# Designing a minibinder for an Actinomyces immunity protein

The surface covered by this binder is a set of strands and neighbouring loops on immunity protein 50 of a polymorphic toxin system from Actinomyces. It offers exposed backbone for hydrogen bonding and a mix of nonpolar and charged side chains.

Target sequence, possibly one domain of the protein: MTRPKIEDERAGPPPGGVDLSTVRGMEELDGVFPGKSLDRSRILDTTVELDYRSGAVVLRLSVLGVPETRPPWWEEHCNGLSMSLSYQGDVWIRAESDGTGDDLALRSSADGGVAMVLASRGSRIRVRASACVLRGFEPMLYGSSCYAY

Starting minibinder, 75 residues: MKAKLIMIDKEGKEYEIEAKVEKIDGKNILKIKVGQLNISAPLDNMKEEDLEKILDFLSGYTGYPVELEIEEEEQ

This is the structural model for those sequences.
Amino acid sequence: MTRPKIEDERAGPPPGGVDLSTVRGMEELDGVFPGKSLDRSRILDTTVELDYRSGAVVLRLSVLGVPETRPPWWEEHCNGLSMSLSYQGDVWIRAESDGTGDDLALRSSADGGVAMVLASRGSRIRVRASACVLRGFEPMLYGSSCYAY
Amino acid sequence: MKAKLIMIDKEGKEYEIEAKVEKIDGKNILKIKVGQLNISAPLDNMKEEDLEKILDFLSGYTGYPVELEIEEEEQ
Repeated sequence: MTRPKIEDERAGPPPGGVDLSTVRGMEELDGVFPGKSLDRSRILDTTVELDYRSGAVVLRLSVLGVPETRPPWWEEHCNGLSMSLSYQGDVWIRAESDGTGDDLALRSSADGGVAMVLASRGSRIRVRASACVLRGFEPMLYGSSCYAY
Repeated sequence: MKAKLIMIDKEGKEYEIEAKVEKIDGKNILKIKVGQLNISAPLDNMKEEDLEKILDFLSGYTGYPVELEIEEEEQ
């Protein structure tokens, strides 16, 4: 006897979106990321750095797209945003070899901390920390190879 | 200048991890890349405590002990 399987839709970010709700200090970017969700198709580049003096792990993102409602600080000619997310406080990081494709996930931990997973081409980085804080951001222009006006 | 990161498995076999020293504005900067993890560290005034933090972090990240050899005028 086979039970029918009914997949229910869960509350939370839509599939394919990166949930930004765990990131502190995102108030200036609310209009850039509606619903505190980052569409994965907008992610141009990801970089992970150790700030060894503080012990923080910094996730740098380059994100394509002009927000429909531009914040006051948005520069008219820019088509994207560069941003840095600092994972700080009791930081733990591990490399794993079982990643499948490219993916980025930001999550809460049970004890009020945060976690991040970045999977790329057969490898995965897993990070845990007490907090994730927006460290900085700036508008950018991606793909400019403009010539003659 | 040369920098050499050695990862040591549980049988004692050594594997080299990519690291290099670049001179930027007259300062020697140790650059390490392991997978997607990047570290940039000024060497000229690095404390032994700072180096130990980097090596401990890399050992946790890789799952194997990591040692750093820095060669200036000797092996």

All structures and binding outcomes here are computed predictions, and none comes from an assay.

At the start, the binder's fifth strand pairs with the target backbone at V48 and L50, while its helix lies against target L50, Y52 and I93 to A95. Each candidate changes the binder and is ranked against the parent sequence, the best design so far.

## I39L

Problem: What happens when an isoleucine in the binder's pairing strand becomes its isomer, leucine?

Solution: I39L ranks far lower, and the parent sequence stays. I39 rests against target L50, whereas the candidate has no reliable predicted binding mode. Isoleucine branches next to the backbone and favors strands, so shape probably matters here as well as hydrophobicity.

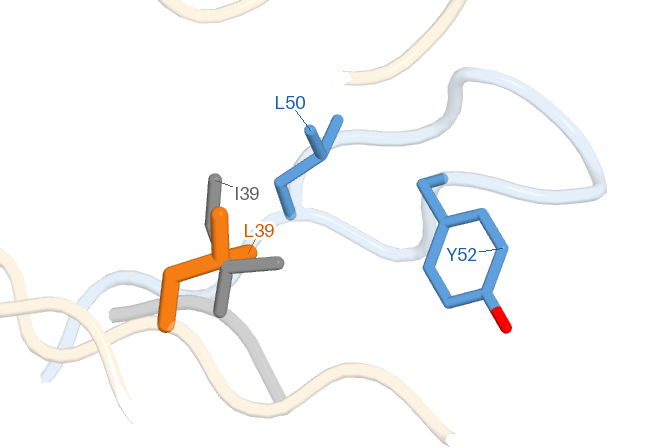
I39L overlaid on the parent's pose near target L50 and Y52, with the old side chain gray, the new one orange and target residues blue. Throughout, dashed lines are the polar contacts of just the one model drawn; only those that persist from model to model count as bonds in the text.

## L37W, I39Y and D50I

Problem: How does the binder fare with two aromatics in that strand and a nonpolar replacement in the helix?

Solution: L37W, I39Y and D50I together rank far lower and are dropped. In the parent sequence, these positions touch target V48 and E49, L50, and Y52, respectively. The candidate cannot be placed with confidence. The rings may crowd the strand pairing, but no single change can be blamed.

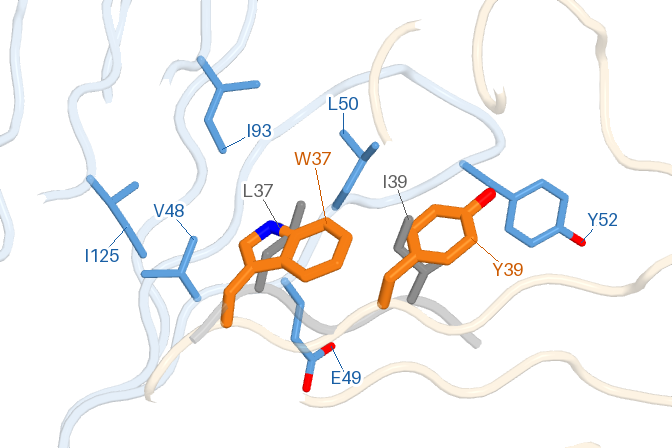
L37W and I39Y near target V48, E49, L50 and Y52.

## S40N

Problem: What does a longer polar side chain do further along the strand?

Solution: S40N ranks higher and becomes the parent sequence. Serine only grazes target Y52. Asparagine hydrogen-bonds to target E49, and its backbone pairs with target L50 and Y52. The amide plausibly reaches a partner that serine cannot, helping to extend the pairing.

The binder also shifts. Its Q36 bonds to the target's T46 backbone, L37 trades target E49 for L50, and I39 reaches target Y52. Meanwhile, binder N38 loses a hydrogen bond to the target's V48 backbone, and binder D50 leaves Y52.

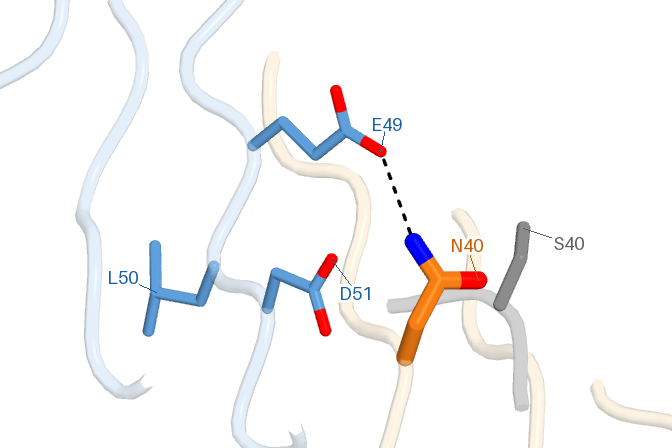
S40N beside target E49, L50 and D51.

## P42L and F57Y

Problem: What follows from replacing the strand's proline while adding a hydroxyl to a helix phenylalanine?

Solution: With P42L and F57Y, the candidate ranks far lower and is discarded. Binder P42 lies against target Y52 and R53, and F57 nestles among target L50, I93, R94 and A95. No convincing complex emerges after the changes. Burying a hydroxyl could be costly, as could losing proline's rigidity.

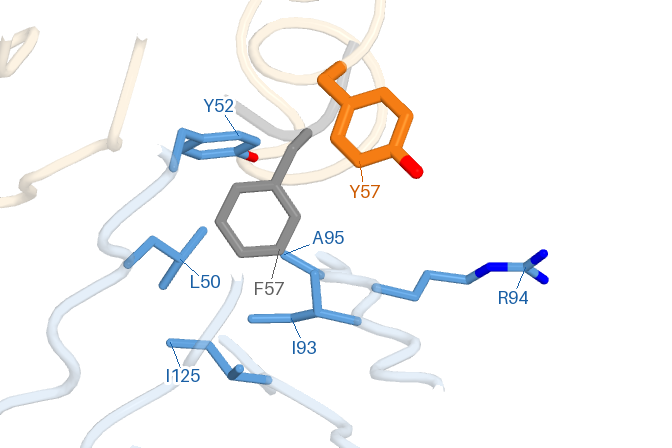
F57Y overlaid on the parent's pose among target L50, I93, R94 and A95.

## G60D and P65A

Problem: How do a new side chain on the helix and a proline replacement in the sixth strand affect the ranking?

Solution: G60D with P65A ranks higher, and both are carried forward. Aspartate keeps glycine's backbone hydrogen bonding with target S97 and adds contact with target A95. Binder L37 also moves from target V48 to I125. Position 65 has no lasting target contact either way. The added contact may help, but the two changes are not tested apart.

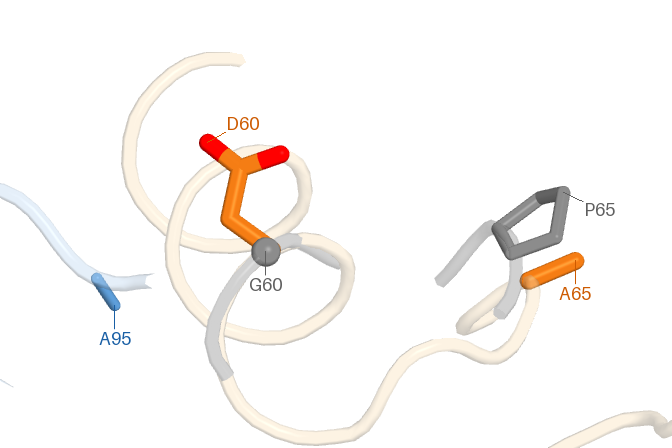
G60D and P65A, with target A95.

## N38R

Problem: What does a long, positive side chain do near the target's acidic E49?

Solution: N38R ranks far lower, leaving the parent sequence in place. Arginine retains the backbone pairing with target V48 and L50 and the contact with T47, but loses asparagine's contact with E49. The binder shifts: Q36 loses its hydrogen bonds to target T46 and S120, and L37 leaves target L50 for V48 and E49. Binder D50 returns to target Y52. The lost bonds may explain the drop.

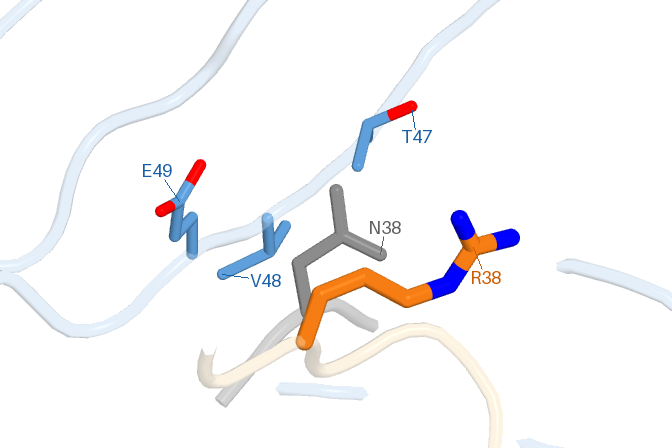
N38R beside target T47, V48 and E49.

## K31F, N38R and D50Q

Problem: What happens when that arginine comes with changes in the fourth strand and the helix?

Solution: The combination of K31F, N38R and D50Q ranks higher and is the new parent sequence. R38 now touches both target T47 and E49, as asparagine did, and keeps the backbone pairing. Binder N40 gains a hydrogen bond to target D51.

Binder positions 31 and 50 have no steady target contact before or after, so contacts do not explain how they alter the result. One or both may adjust the fold. Evidently, arginine's effect depends on the surrounding sequence.

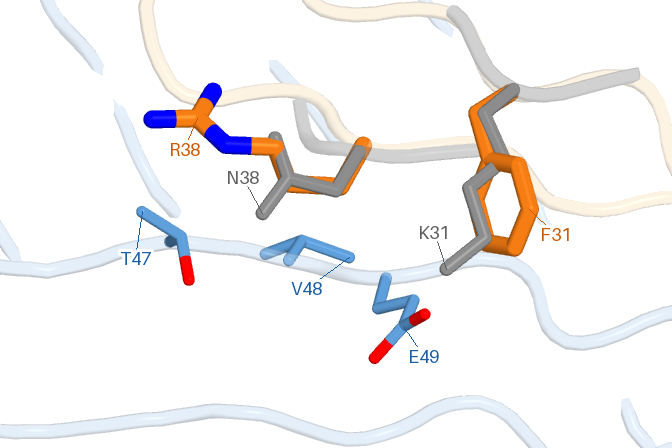
N38R and K31F, with target T47, V48 and E49.

## K27E

Problem: What does reversing a charge in the binder's fourth strand do?

Solution: K27E ranks about level and is not kept. Neither lysine nor glutamate engages the target, which probably explains the indifference.

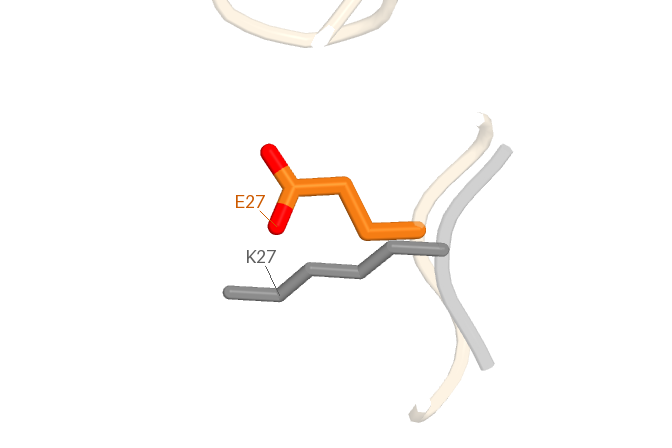
K27E, with no target residue close enough to draw.

## S59A

Problem: How does alanine compare with serine in the binder's helix?

Solution: The ranking hardly moves with S59A, so serine stays. Alanine generally favors helices, but neither residue maintains a target contact here.

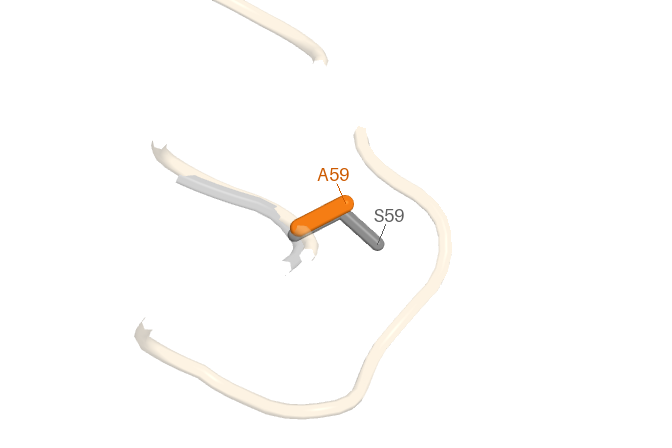
S59A, with no target residue in range.

## F57Y and Y61Q

Problem: What results when one helix aromatic gains a hydroxyl and another becomes an amide?

Solution: F57Y with Y61Q ranks far lower and is set aside. Binder F57 fills the site around target L50 and I93. Y61 covers target A95, S123 and I125, with a backbone hydrogen bond involving S123. The candidate has no dependable pose.

Both changes add polarity against a largely nonpolar patch, a plausible cost. F57Y has now appeared in two much lower-ranking candidates, though never alone.

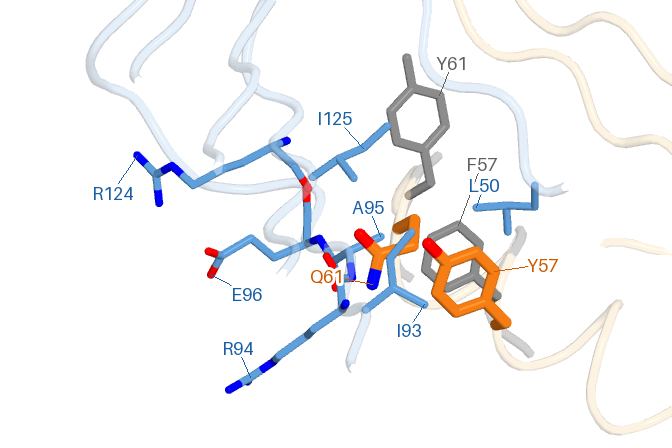
Y61Q and F57Y overlaid on the parent's pose near target L50, I93, A95 and I125.

## D44E

Problem: What comes of lengthening an acidic side chain in a binder loop?

Solution: D44E leaves the ranking essentially unchanged and is not adopted. The charge is preserved, and neither side chain holds a target contact.

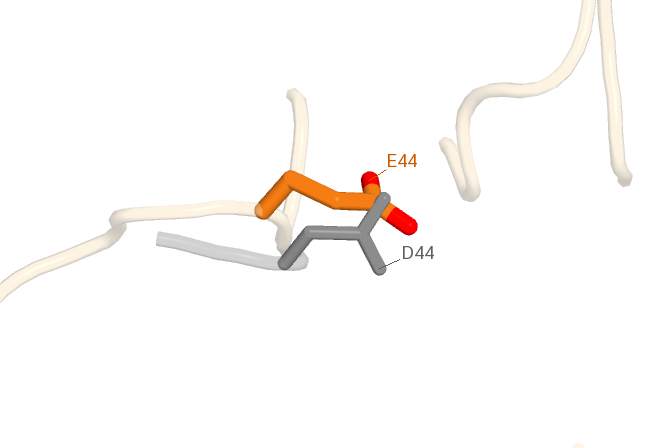
D44E, with no target residue near enough to show.

## K10P and S59A

Problem: How does a loop proline fare alongside the helix alanine?

Solution: K10P with S59A roughly ties with the parent sequence, which remains. Proline can stiffen a loop, but both positions stay out of steady contact with the target.

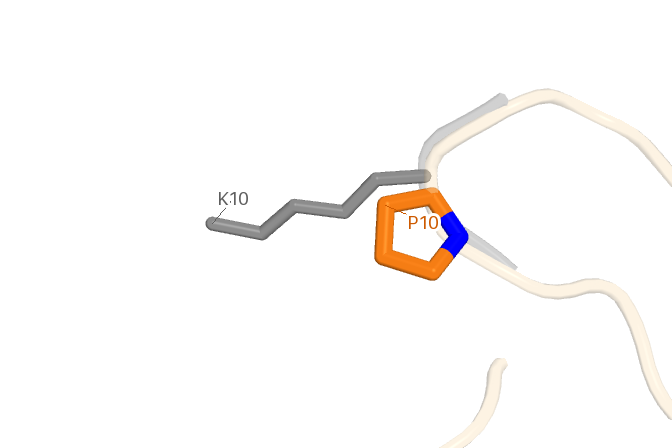
K10P, with no target residue in range.

## D44E and S59A

Problem: What do the loop glutamate and helix alanine do together?

Solution: Combining D44E and S59A gives about the same rank, and neither is retained. As when tried separately, they form no persistent target contact.

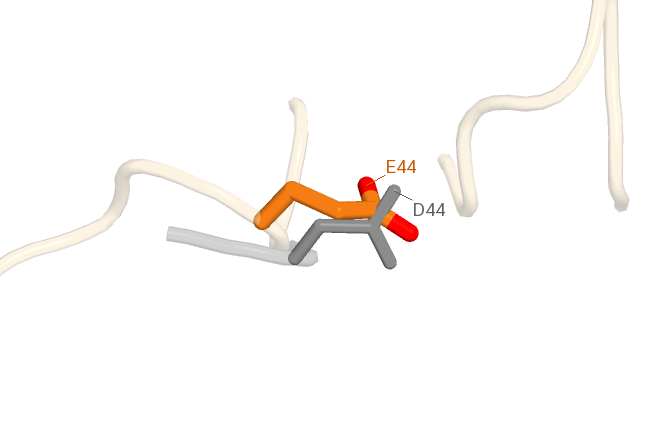
D44E, with no target residue close enough to draw.

## I24V, R38T and N40Q

Problem: What happens when two strand side chains shrink and the amide at binder position 40 lengthens?

Solution: I24V, R38T and N40Q send the candidate far lower, and all are dropped. Binder position 24 loses its faint touch on target R53. T38 lacks arginine's contacts with target T47 and E49, while Q40 lacks asparagine's hydrogen bonds to target E49 and D51.

The pose shifts, yet both 38 and 40 keep their backbone pairing. This suggests that pairing needs support from side chains of suitable reach, although the changes cannot be weighed individually.

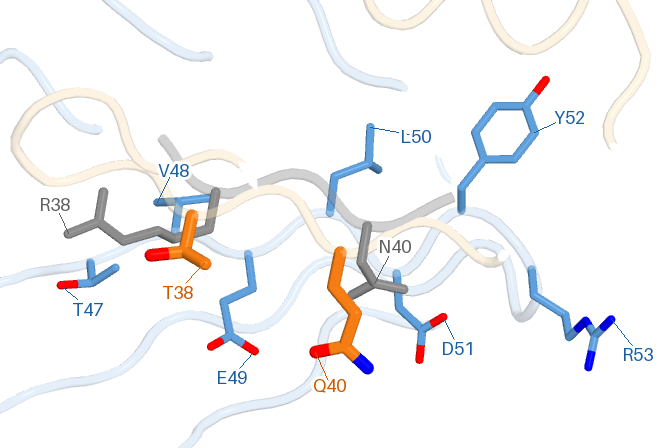
N40Q and R38T along target T47 to R53.

## P42F, I54E and D60T

Problem: How does the interface respond to an aromatic in the strand, plus glutamate and threonine in the helix?

Solution: The candidate carrying P42F, I54E and D60T ranks far lower and goes no further. In the parent sequence, P42 and I54 both touch target Y52, while D60 meets target A95 and S97. The prediction no longer settles on a trustworthy complex. Bulk or charge beside Y52 could be responsible, as could threonine's poor fit to helices.

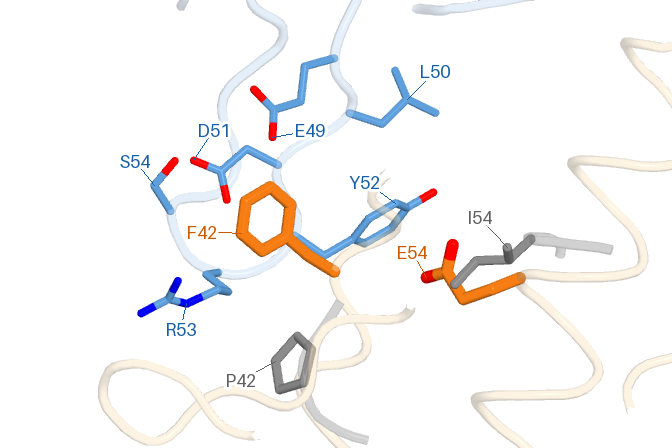
P42F and I54E overlaid on the parent's pose near target D51, Y52 and R53.

## K53N

Problem: What is the effect of removing a positive charge from the binder's helix?

Solution: K53N ranks much like the parent sequence, so lysine stays. Neither residue steadily touches the target, and the charge appears dispensable.

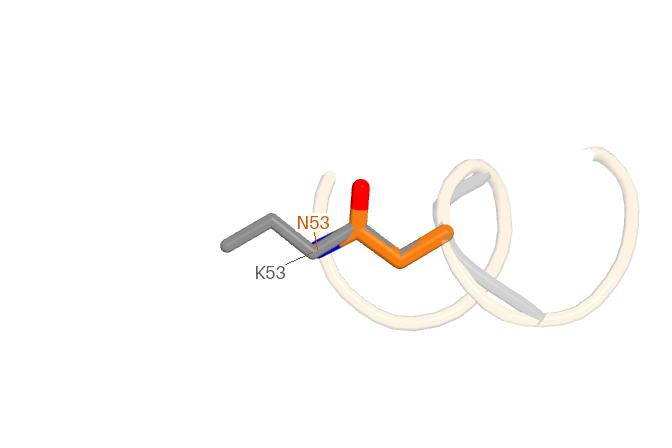
K53N, with no target residue near enough to show.

## L37Y

Problem: What does tyrosine do in place of the leucine in the pairing strand?

Solution: L37Y ranks far lower and is not kept. Leucine fits against target L50 and I125, while tyrosine yields no credible pose. The site probably lacks room for a large ring, consistent with the earlier candidate containing L37W.

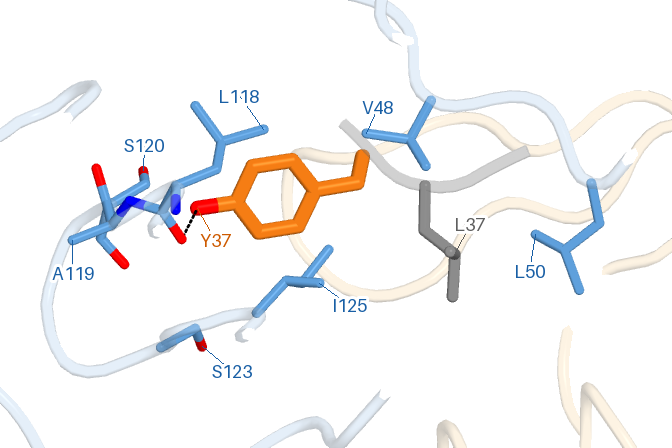
L37Y among target V48, L50, L118 and I125.

## What the target wants

The best design carries K31F, N38R, S40N, D50Q, G60D and P65A. It ranks far higher than the start, with a confidently predicted interface.

Final sequence: MKAKLIMIDKEGKEYEIEAKVEKIDGKNILFIKVGQLRINAPLDNMKEEQLEKILDFLSDYTGYAVELEIEEEEQ

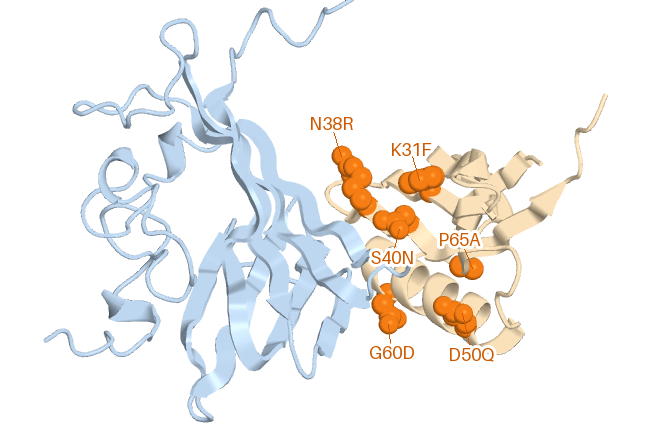
The final complex, with the target pale blue, the binder pale orange and side chains that differ from the start as orange spheres.

The predictions favor a binder strand paired with target V48, L50 and Y52. On its polar side, asparagine at binder position 40 bonds to target E49 and D51. Arginine at 38 lies against target T47 and E49, but is favored only in the candidate that also has F31 and Q50. Binder Q36 secures one end through target T46, V48 and S120.

On the nonpolar side, the predictions favor leucine at binder position 37 and isoleucine at 39, both against target L50. Binder A41, P42 and I54 surround target Y52. The helix supplies aromatic F57 and Y61 over target I93 to A95 and I125, with D60 beside target A95 and S97.

They argue most directly against tyrosine at binder position 37 and leucine at 39. Combined changes also suggest avoiding replacement of P42, lengthening of N40 and added polarity at 54, 57 or 61. The changes tried at binder positions 10, 27, 44, 53 and 59 make little difference to predicted binding.